# Exploring a nanobody interface with peptidyl-tRNA hydrolase

Target, bacterial peptidyl-tRNA hydrolase: MKQVIVIRRDLKMRRGKEIAQGAHASMAALLQGATFEADGSVRVAVDPEARAWLQGAFTKIAVKVNSEEELLAVRDRAVAAGIPHALIQDAGRTEFHGVPTYTALAVGPASTERIDPVTGDLSLY

Starting binder, a nanobody: QVQLVESGGGSVQAGGSLRLSCAASGYPIEYLTVAWFRQAPGKGDERVAVIEGKDGSTNYADSVKGRFTISQDNAKNTVYLQMNSLKPEDTALYYCASGLQFFGVVALYNWGQGTQVTVSS

Here is the predicted structure of the unmutated complex.
Amino acid sequence: MKQVIVIRRDLKMRRGKEIAQGAHASMAALLQGATFEADGSVRVAVDPEARAWLQGAFTKIAVKVNSEEELLAVRDRAVAAGIPHALIQDAGRTEFHGVPTYTALAVGPASTERIDPVTGDLSLY
Amino acid sequence: QVQLVESGGGSVQAGGSLRLSCAASGYPIEYLTVAWFRQAPGKGDERVAVIEGKDGSTNYADSVKGRFTISQDNAKNTVYLQMNSLKPEDTALYYCASGLQFFGVVALYNWGQGTQVTVSS
């Protein structure tokens, strides 16, 4: 089981911002469908692959793309494969000239066999 | 799982109006952030309008501000985009997406197939 974090390297984000975008993607992908309970707890329903990932090595792989088009092509492959994902759009207010900008994508968590067709040909970051 | 289906696209003369619908199923829209995007040939993806389901707050791209209005109907679990004073440059595939808003960031999870809007001069 693994989660792949896809980063827009072409945006040349400062290291701290780039790390934060990857963290947004990883967290958001797991928090999809989270329920915020009145008692202050957060309940997250997970499928069997996400459960195995949480209970295993918790593996995350960072890869890069060099354009919005490439990032969205990976998102389209995740959608077609039925794989959980989270696409991060930064508001762009402090960077990107006020333009909302896609910065990162998390694919999975899911089995390596299911993820590799989506991200397996991307370069490691 | 949230599913999104757009409708209401079509052809219209410049200066006309159209109302797009984004019908959601599988989760109540009052707990989601919903955005309309458009994709014109040879151009990147543009986020046109956003509505926060929790409080109804909205945000618009400068290119459509004052002409387009995003709204929600929780009883029908549907988000609308009212498009007035349409221009040929508004011609695009319009699609909705849903997710969660965090401060300064939107995480998007679900995508509609899109509905074509064509504005002739």

The site combines a target strand, running from H85 to D90, with nearby helices and loops. The binder's CDR3 loop pairs with the strand through backbone hydrogen bonds, flanked by framework residues D45, R47 and W111. Numbering is sequential along each chain, not by an antibody scheme.

All structures and binding effects here are computed, not measured. Each mutant is compared with the parent sequence, meaning the best design so far.

## 1. Y109->E

Binder Y109, in CDR3, hydrogen-bonds to the backbone of target A28 and rests against A28, Q32 and A86, while its own backbone bonds to target H85. Is the glutamate version predicted to be a better binder?

Result: No, it is predicted to be far poorer, with no reliable bound arrangement. Glutamate probably fails to replace the ring's packing, and it cannot donate a side-chain hydrogen bond to a backbone carbonyl.

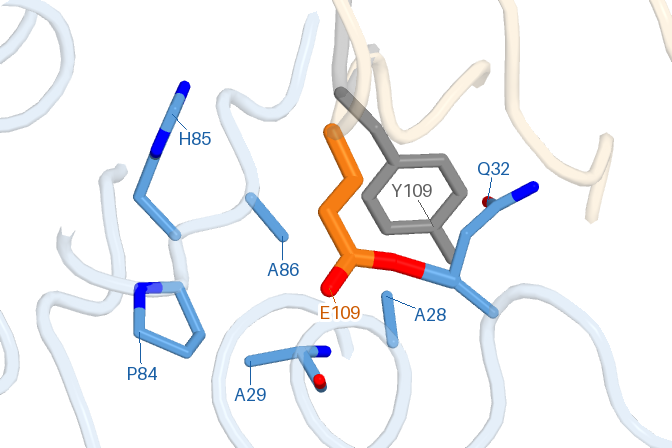
Y109->E near target A28, Q32 and H85, with the old side chain gray, the new one orange and target residues blue. These views use one predicted model apiece and draw its polar contacts as dashes; the description keeps to bonds found in a majority of the models.

## 2. Y27->W, G104->N, L108->I and Y109->D

Binder Y27, in CDR1, grazes target A34. In CDR3, G104 and L108 pair with the backbones of target A91 and L87, and Y109 sits against A28. Is this mutant predicted to bind more tightly or more loosely?

Result: Far more loosely, and its placement is uncertain. Losing Y109 is a plausible cause, but this mutant cannot separate the mutations.

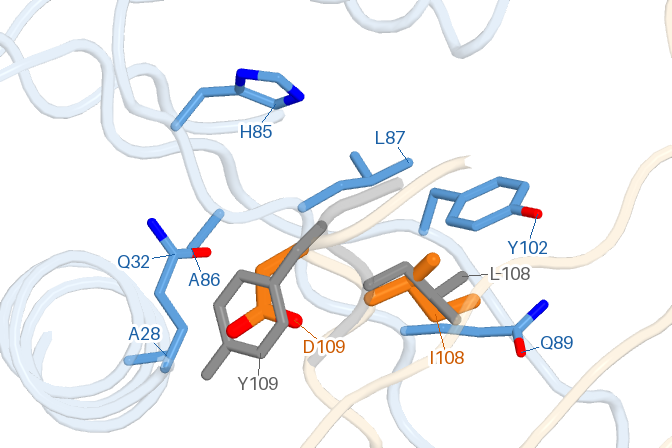
Y109->D and L108->I near target A28, H85 and L87.

## 3. Y109->D

Here only binder Y109 changes, giving up the ring that lies against target A28, Q32 and A86. Which way does predicted affinity move?

Result: Sharply downward, again without a dependable pose. This mutation alone could account for the previous result. As with glutamate, a carboxylate seems ill suited to a spot lined partly by alanines.

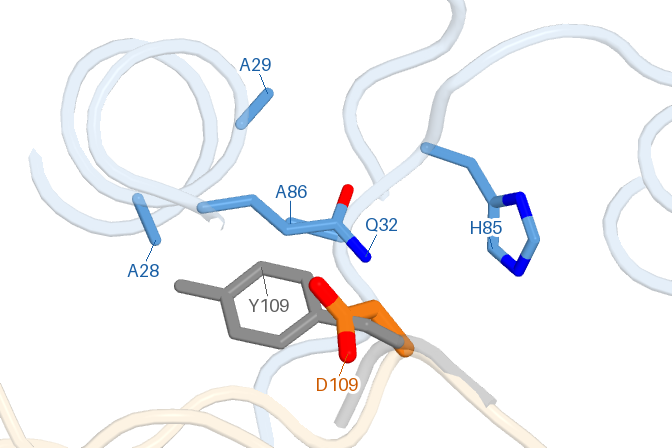
Y109->D laid onto the parent's pose, near target A28, Q32 and A86.

## 4. L100->Y

Binder L100, in CDR3, lightly touches target L31. Is the tyrosine version expected to be a better binder?

Result: No, it is predicted to be poorer, although Y100 hydrogen-bonds to the backbone of target G33. Leucine may simply fit better beside nonpolar target L31.

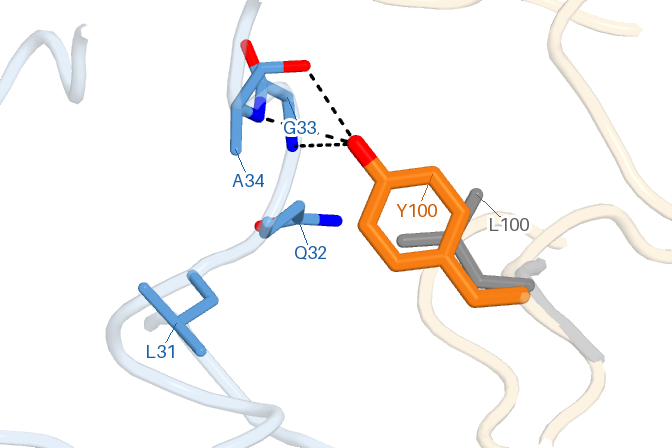
L100->Y near target L31 and G33.

## 5. A107->V

Binder A107, in CDR3, brushes target A28, L87 and I88. Is the valine mutant modelled as tighter or looser?

Result: Much looser, with no trustworthy pose. Position 107 lies between residues that pair with the target strand, so a branched side chain may crowd that pairing.

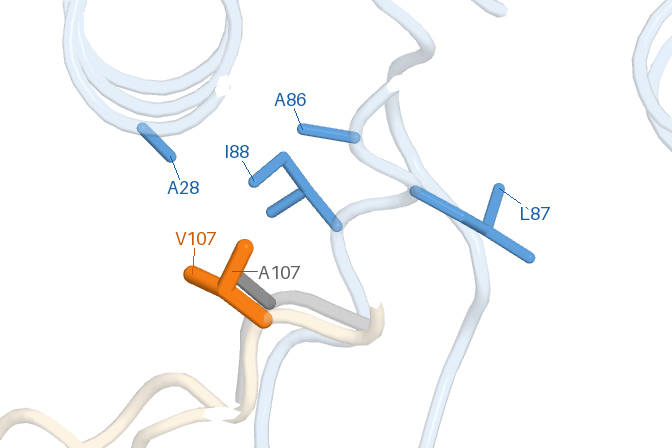
A107->V near target A28, L87 and I88.

## 6. V106->L and N110->D

In CDR3, binder V106 pairs with the backbone of target Q89, and N110 just reaches target Q32. Which way does predicted affinity move?

Result: Upward. L106 keeps the backbone bond and D110 still only grazes Q32, so the contacts do not explain the gain or show which mutation matters. Both enter the parent sequence.

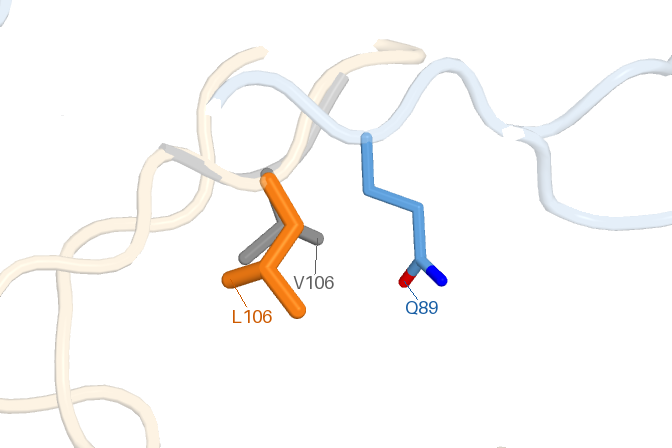
V106->L beside target Q89.

## 7. Y27->L

Binder Y27 now skims target A34 and T35. Is the leucine version predicted to be a better binder?

Result: No, they are about on par. L27 has no lasting target contact, suggesting that the tyrosine's light touch contributes little. The parent sequence keeps Y27.

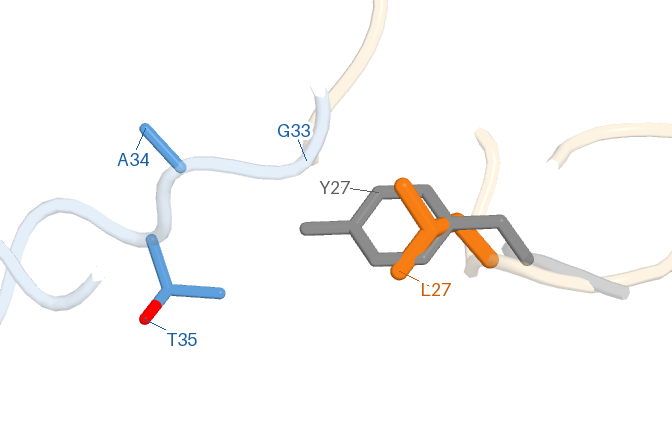
Y27->L near target A34 and T35.

## 8. L108->M

Binder L108 makes a backbone hydrogen bond with target L87. Is the methionine mutant expected to bind more tightly or more loosely?

Result: More loosely. M108 keeps that bond and adds packing against target L87 and Y102, so the contacts alone do not explain the decline. Leucine's shape may suit the space better.

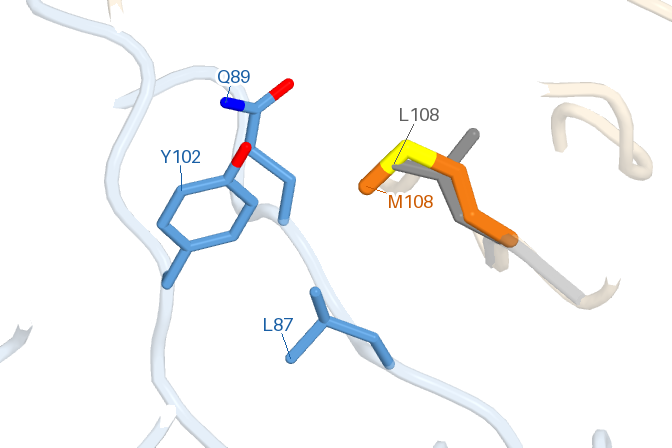
L108->M near target L87 and Y102.

## 9. L32->Y, V34->T, F102->W and V105->I

Binder L32 and V34 in CDR1, and F102 in CDR3, have no steady hold on the target. Binder V105, also in CDR3, nestles against target H24 and I88. Which way does computed affinity move?

Result: Upward. Y32 hydrogen-bonds to the backbone of target G33, W102 meets target A28, and I105 extends its packing to target D90, while T34 makes no stable contact. The larger side chains plausibly fill out the interface, though none can be credited alone. All four mutations are carried forward.

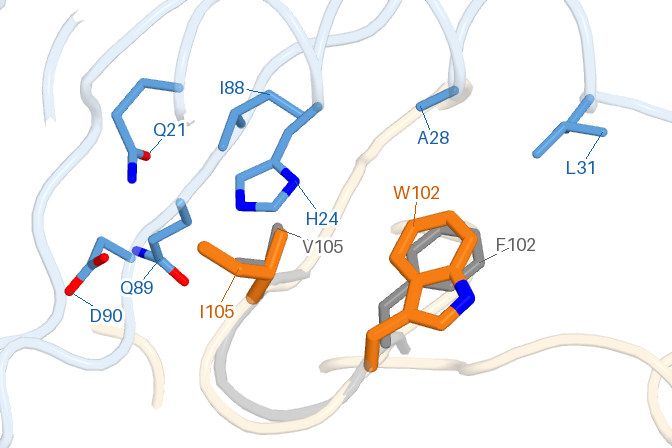
V105->I and F102->W near target H24, A28, I88 and D90.

## 10. L100->I, F103->W, G104->I and L106->S

In CDR3, binder L100 now leans on target L31, F103 grazes target R93, and G104 and L106 pair with the backbones of target A91 and Q89. Is this mutant predicted to be a better binder?

Result: No, it is predicted to be far poorer, and no convincing pose emerges. Replacing flexible glycine with bulky isoleucine may distort the loop, but any of the mutations could contribute.

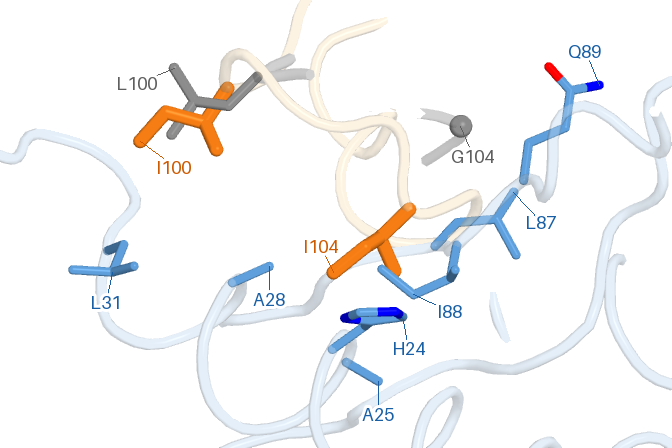
L100->I and G104->I laid onto the parent's pose, near target H24, L31 and I88.

## 11. E30->R

Binder E30, in CDR1, makes no consistent target contact. Is the arginine mutant modelled as tighter or looser?

Result: Much looser. R30 makes no steady contact either, yet binder D45 loses its hydrogen bond to target Y102, and binder R47 its packing against target Q89 and P100. The charge reversal may shift how the nanobody sits.

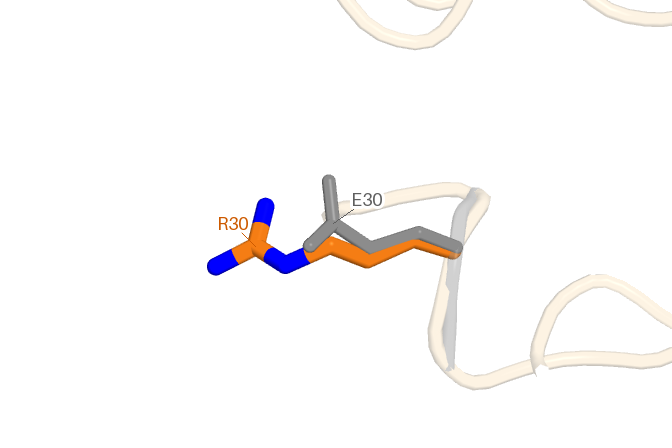
E30->R with the old binder laid onto the new pose and no target residue close enough to draw.

## 12. L108->F and Y109->F

Binder L108 pairs with target L87, while Y109 bonds to target A28 and H85 and rests against A28, Q32 and A86. Which way does predicted affinity move?

Result: Steeply downward. F108 keeps its backbone bond, but F109 retains only the Q32 contact. Binder D45 loses its bond to target Y102, although binder Y32 and W111 gain bonds to target A34 and H85, respectively. The missing hydroxyl may matter, as may the added bulk at 108.

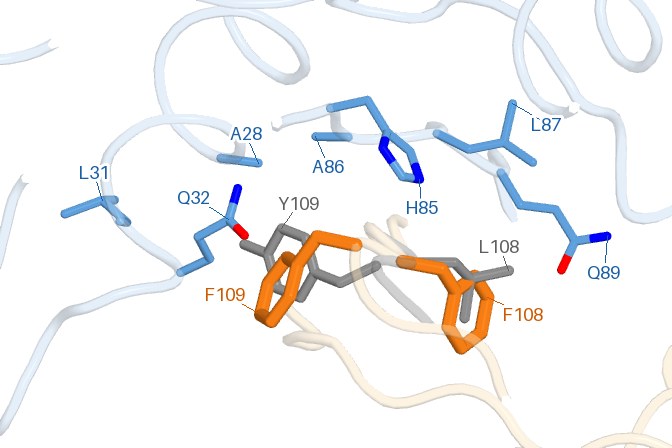
Y109->F and L108->F near target A28, Q32 and L87.

## 13. D55->T

Binder D55, in CDR2, has no regular contact with the target. Is the threonine version expected to be a better binder?

Result: No, it is predicted to be far poorer. T55 also makes no steady contact, leaving the drop unexplained by the interface.

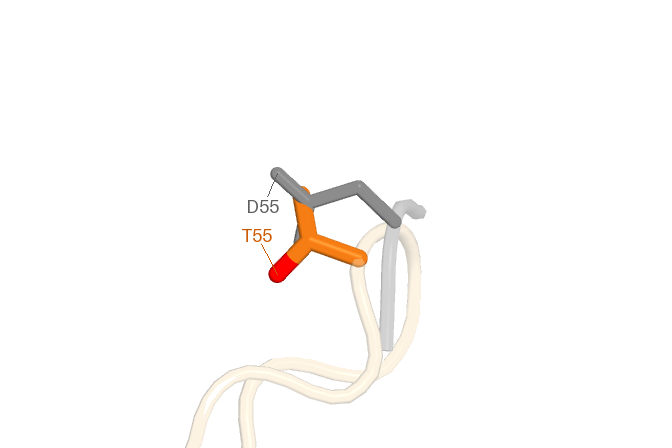
D55->T, with no target residue close enough to draw.

## 14. L108->F and D110->P

Binder L108 bonds to the backbone of target L87, and D110 lightly touches target Q32. Is this mutant predicted to bind more tightly or more loosely?

Result: Far more loosely. F108 keeps its bond, but P110 loses touch with the target. Binder Y27 and Y32 settle against target G33, and binder Y31 against target F36, while binder D45 loses its bond to target Y102 and R47 its packing on target Q89 and P100. The nanobody may have tilted. Both F108 mutants fare badly, but neither isolates it.

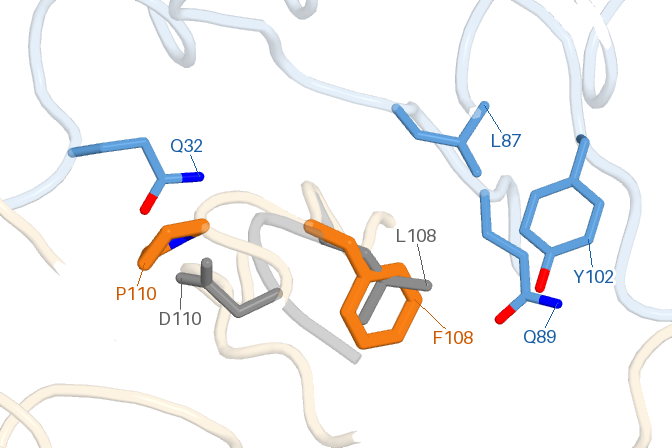
L108->F and D110->P near target Q32, L87 and Y102.

## 15. Y31->N

Binder Y31, in CDR1, has no persistent target contact. Which way does computed affinity move with asparagine?

Result: Upward. N31 has no persistent contact either, so any benefit is probably indirect, perhaps through loop shape. It joins the parent sequence.

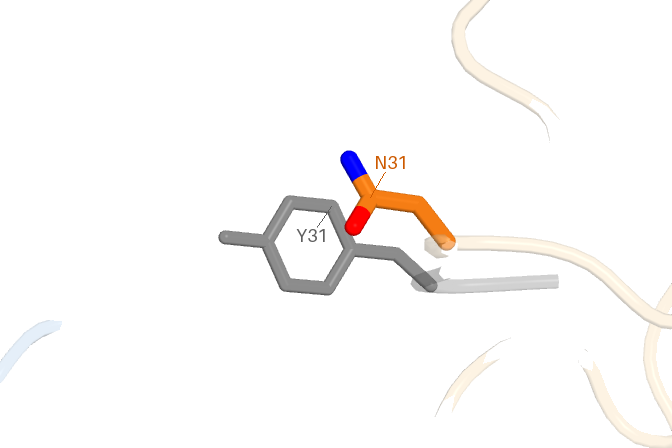
Y31->N, with no target residue close enough to draw.

## 16. Y109->N

Binder Y109 still lies against target A28, Q32 and A86, bonding to A28 and H85. Is the asparagine version predicted to be a better binder?

Result: No, it is predicted to be poorer. N109 bonds to the backbones of target A28 and H85 and touches Q32, but loses the packing against A28 and A86. Binder W111 trades packing on target V79 and H85 for a hydrogen bond to H85, and binder Y32 gains contact with target G33. A neutral donor apparently replaces only part of what tyrosine offers.

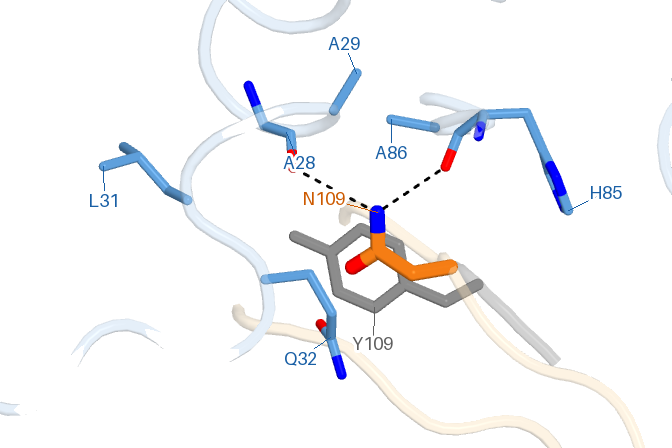
Y109->N near target A28, Q32, H85 and A86.

## What this target wants from a binder

The best design is mutant 15, carrying Y31->N, L32->Y, V34->T, F102->W, V105->I, V106->L and N110->D. It has a confidently modelled interface and is predicted to bind far better than the start.

Final sequence: QVQLVESGGGSVQAGGSLRLSCAASGYPIENYTTAWFRQAPGKGDERVAVIEGKDGSTNYADSVKGRFTISQDNAKNTVYLQMNSLKPEDTALYYCASGLQWFGILALYDWGQGTQVTVSS

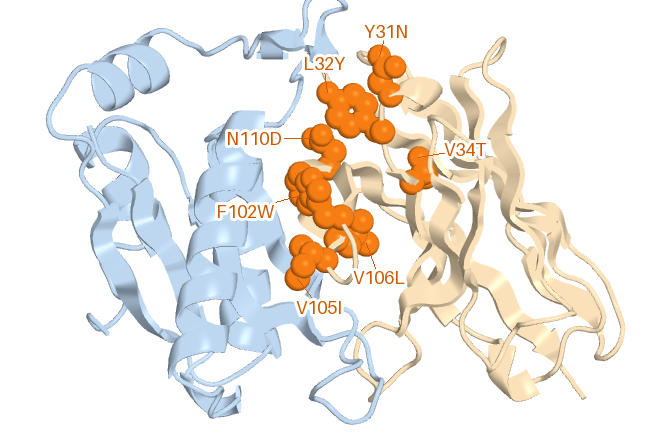
The final complex, with the target pale blue, the binder pale orange and side chains that differ from the start as orange spheres.

The predictions favor a CDR3 whose G104, L106 and L108 pair with the backbones of target A91, Q89 and L87. Around this pairing they favor small alanine at binder position 107, leucine at 108, and tyrosine at 109, which supplies both a ring and a hydrogen-bond donor.

The favored design also lays nonpolar L100, W102 and I105 against a surface formed by target H24, A28, L31 and I88. Binder Y32 and D110 hydrogen-bond to target G33 and Q32. From the framework, D45 and R47 make polar contacts with target Y102 and Q89, F37 rests on Q89, and W111 covers target R75, V79, H85 and L87.

The predictions argue against acidic residues at binder position 109, valine at 107, methionine at 108 and tyrosine at 100. They also favor keeping binder E30 and D55, along with the new N31, although none steadily touches the target.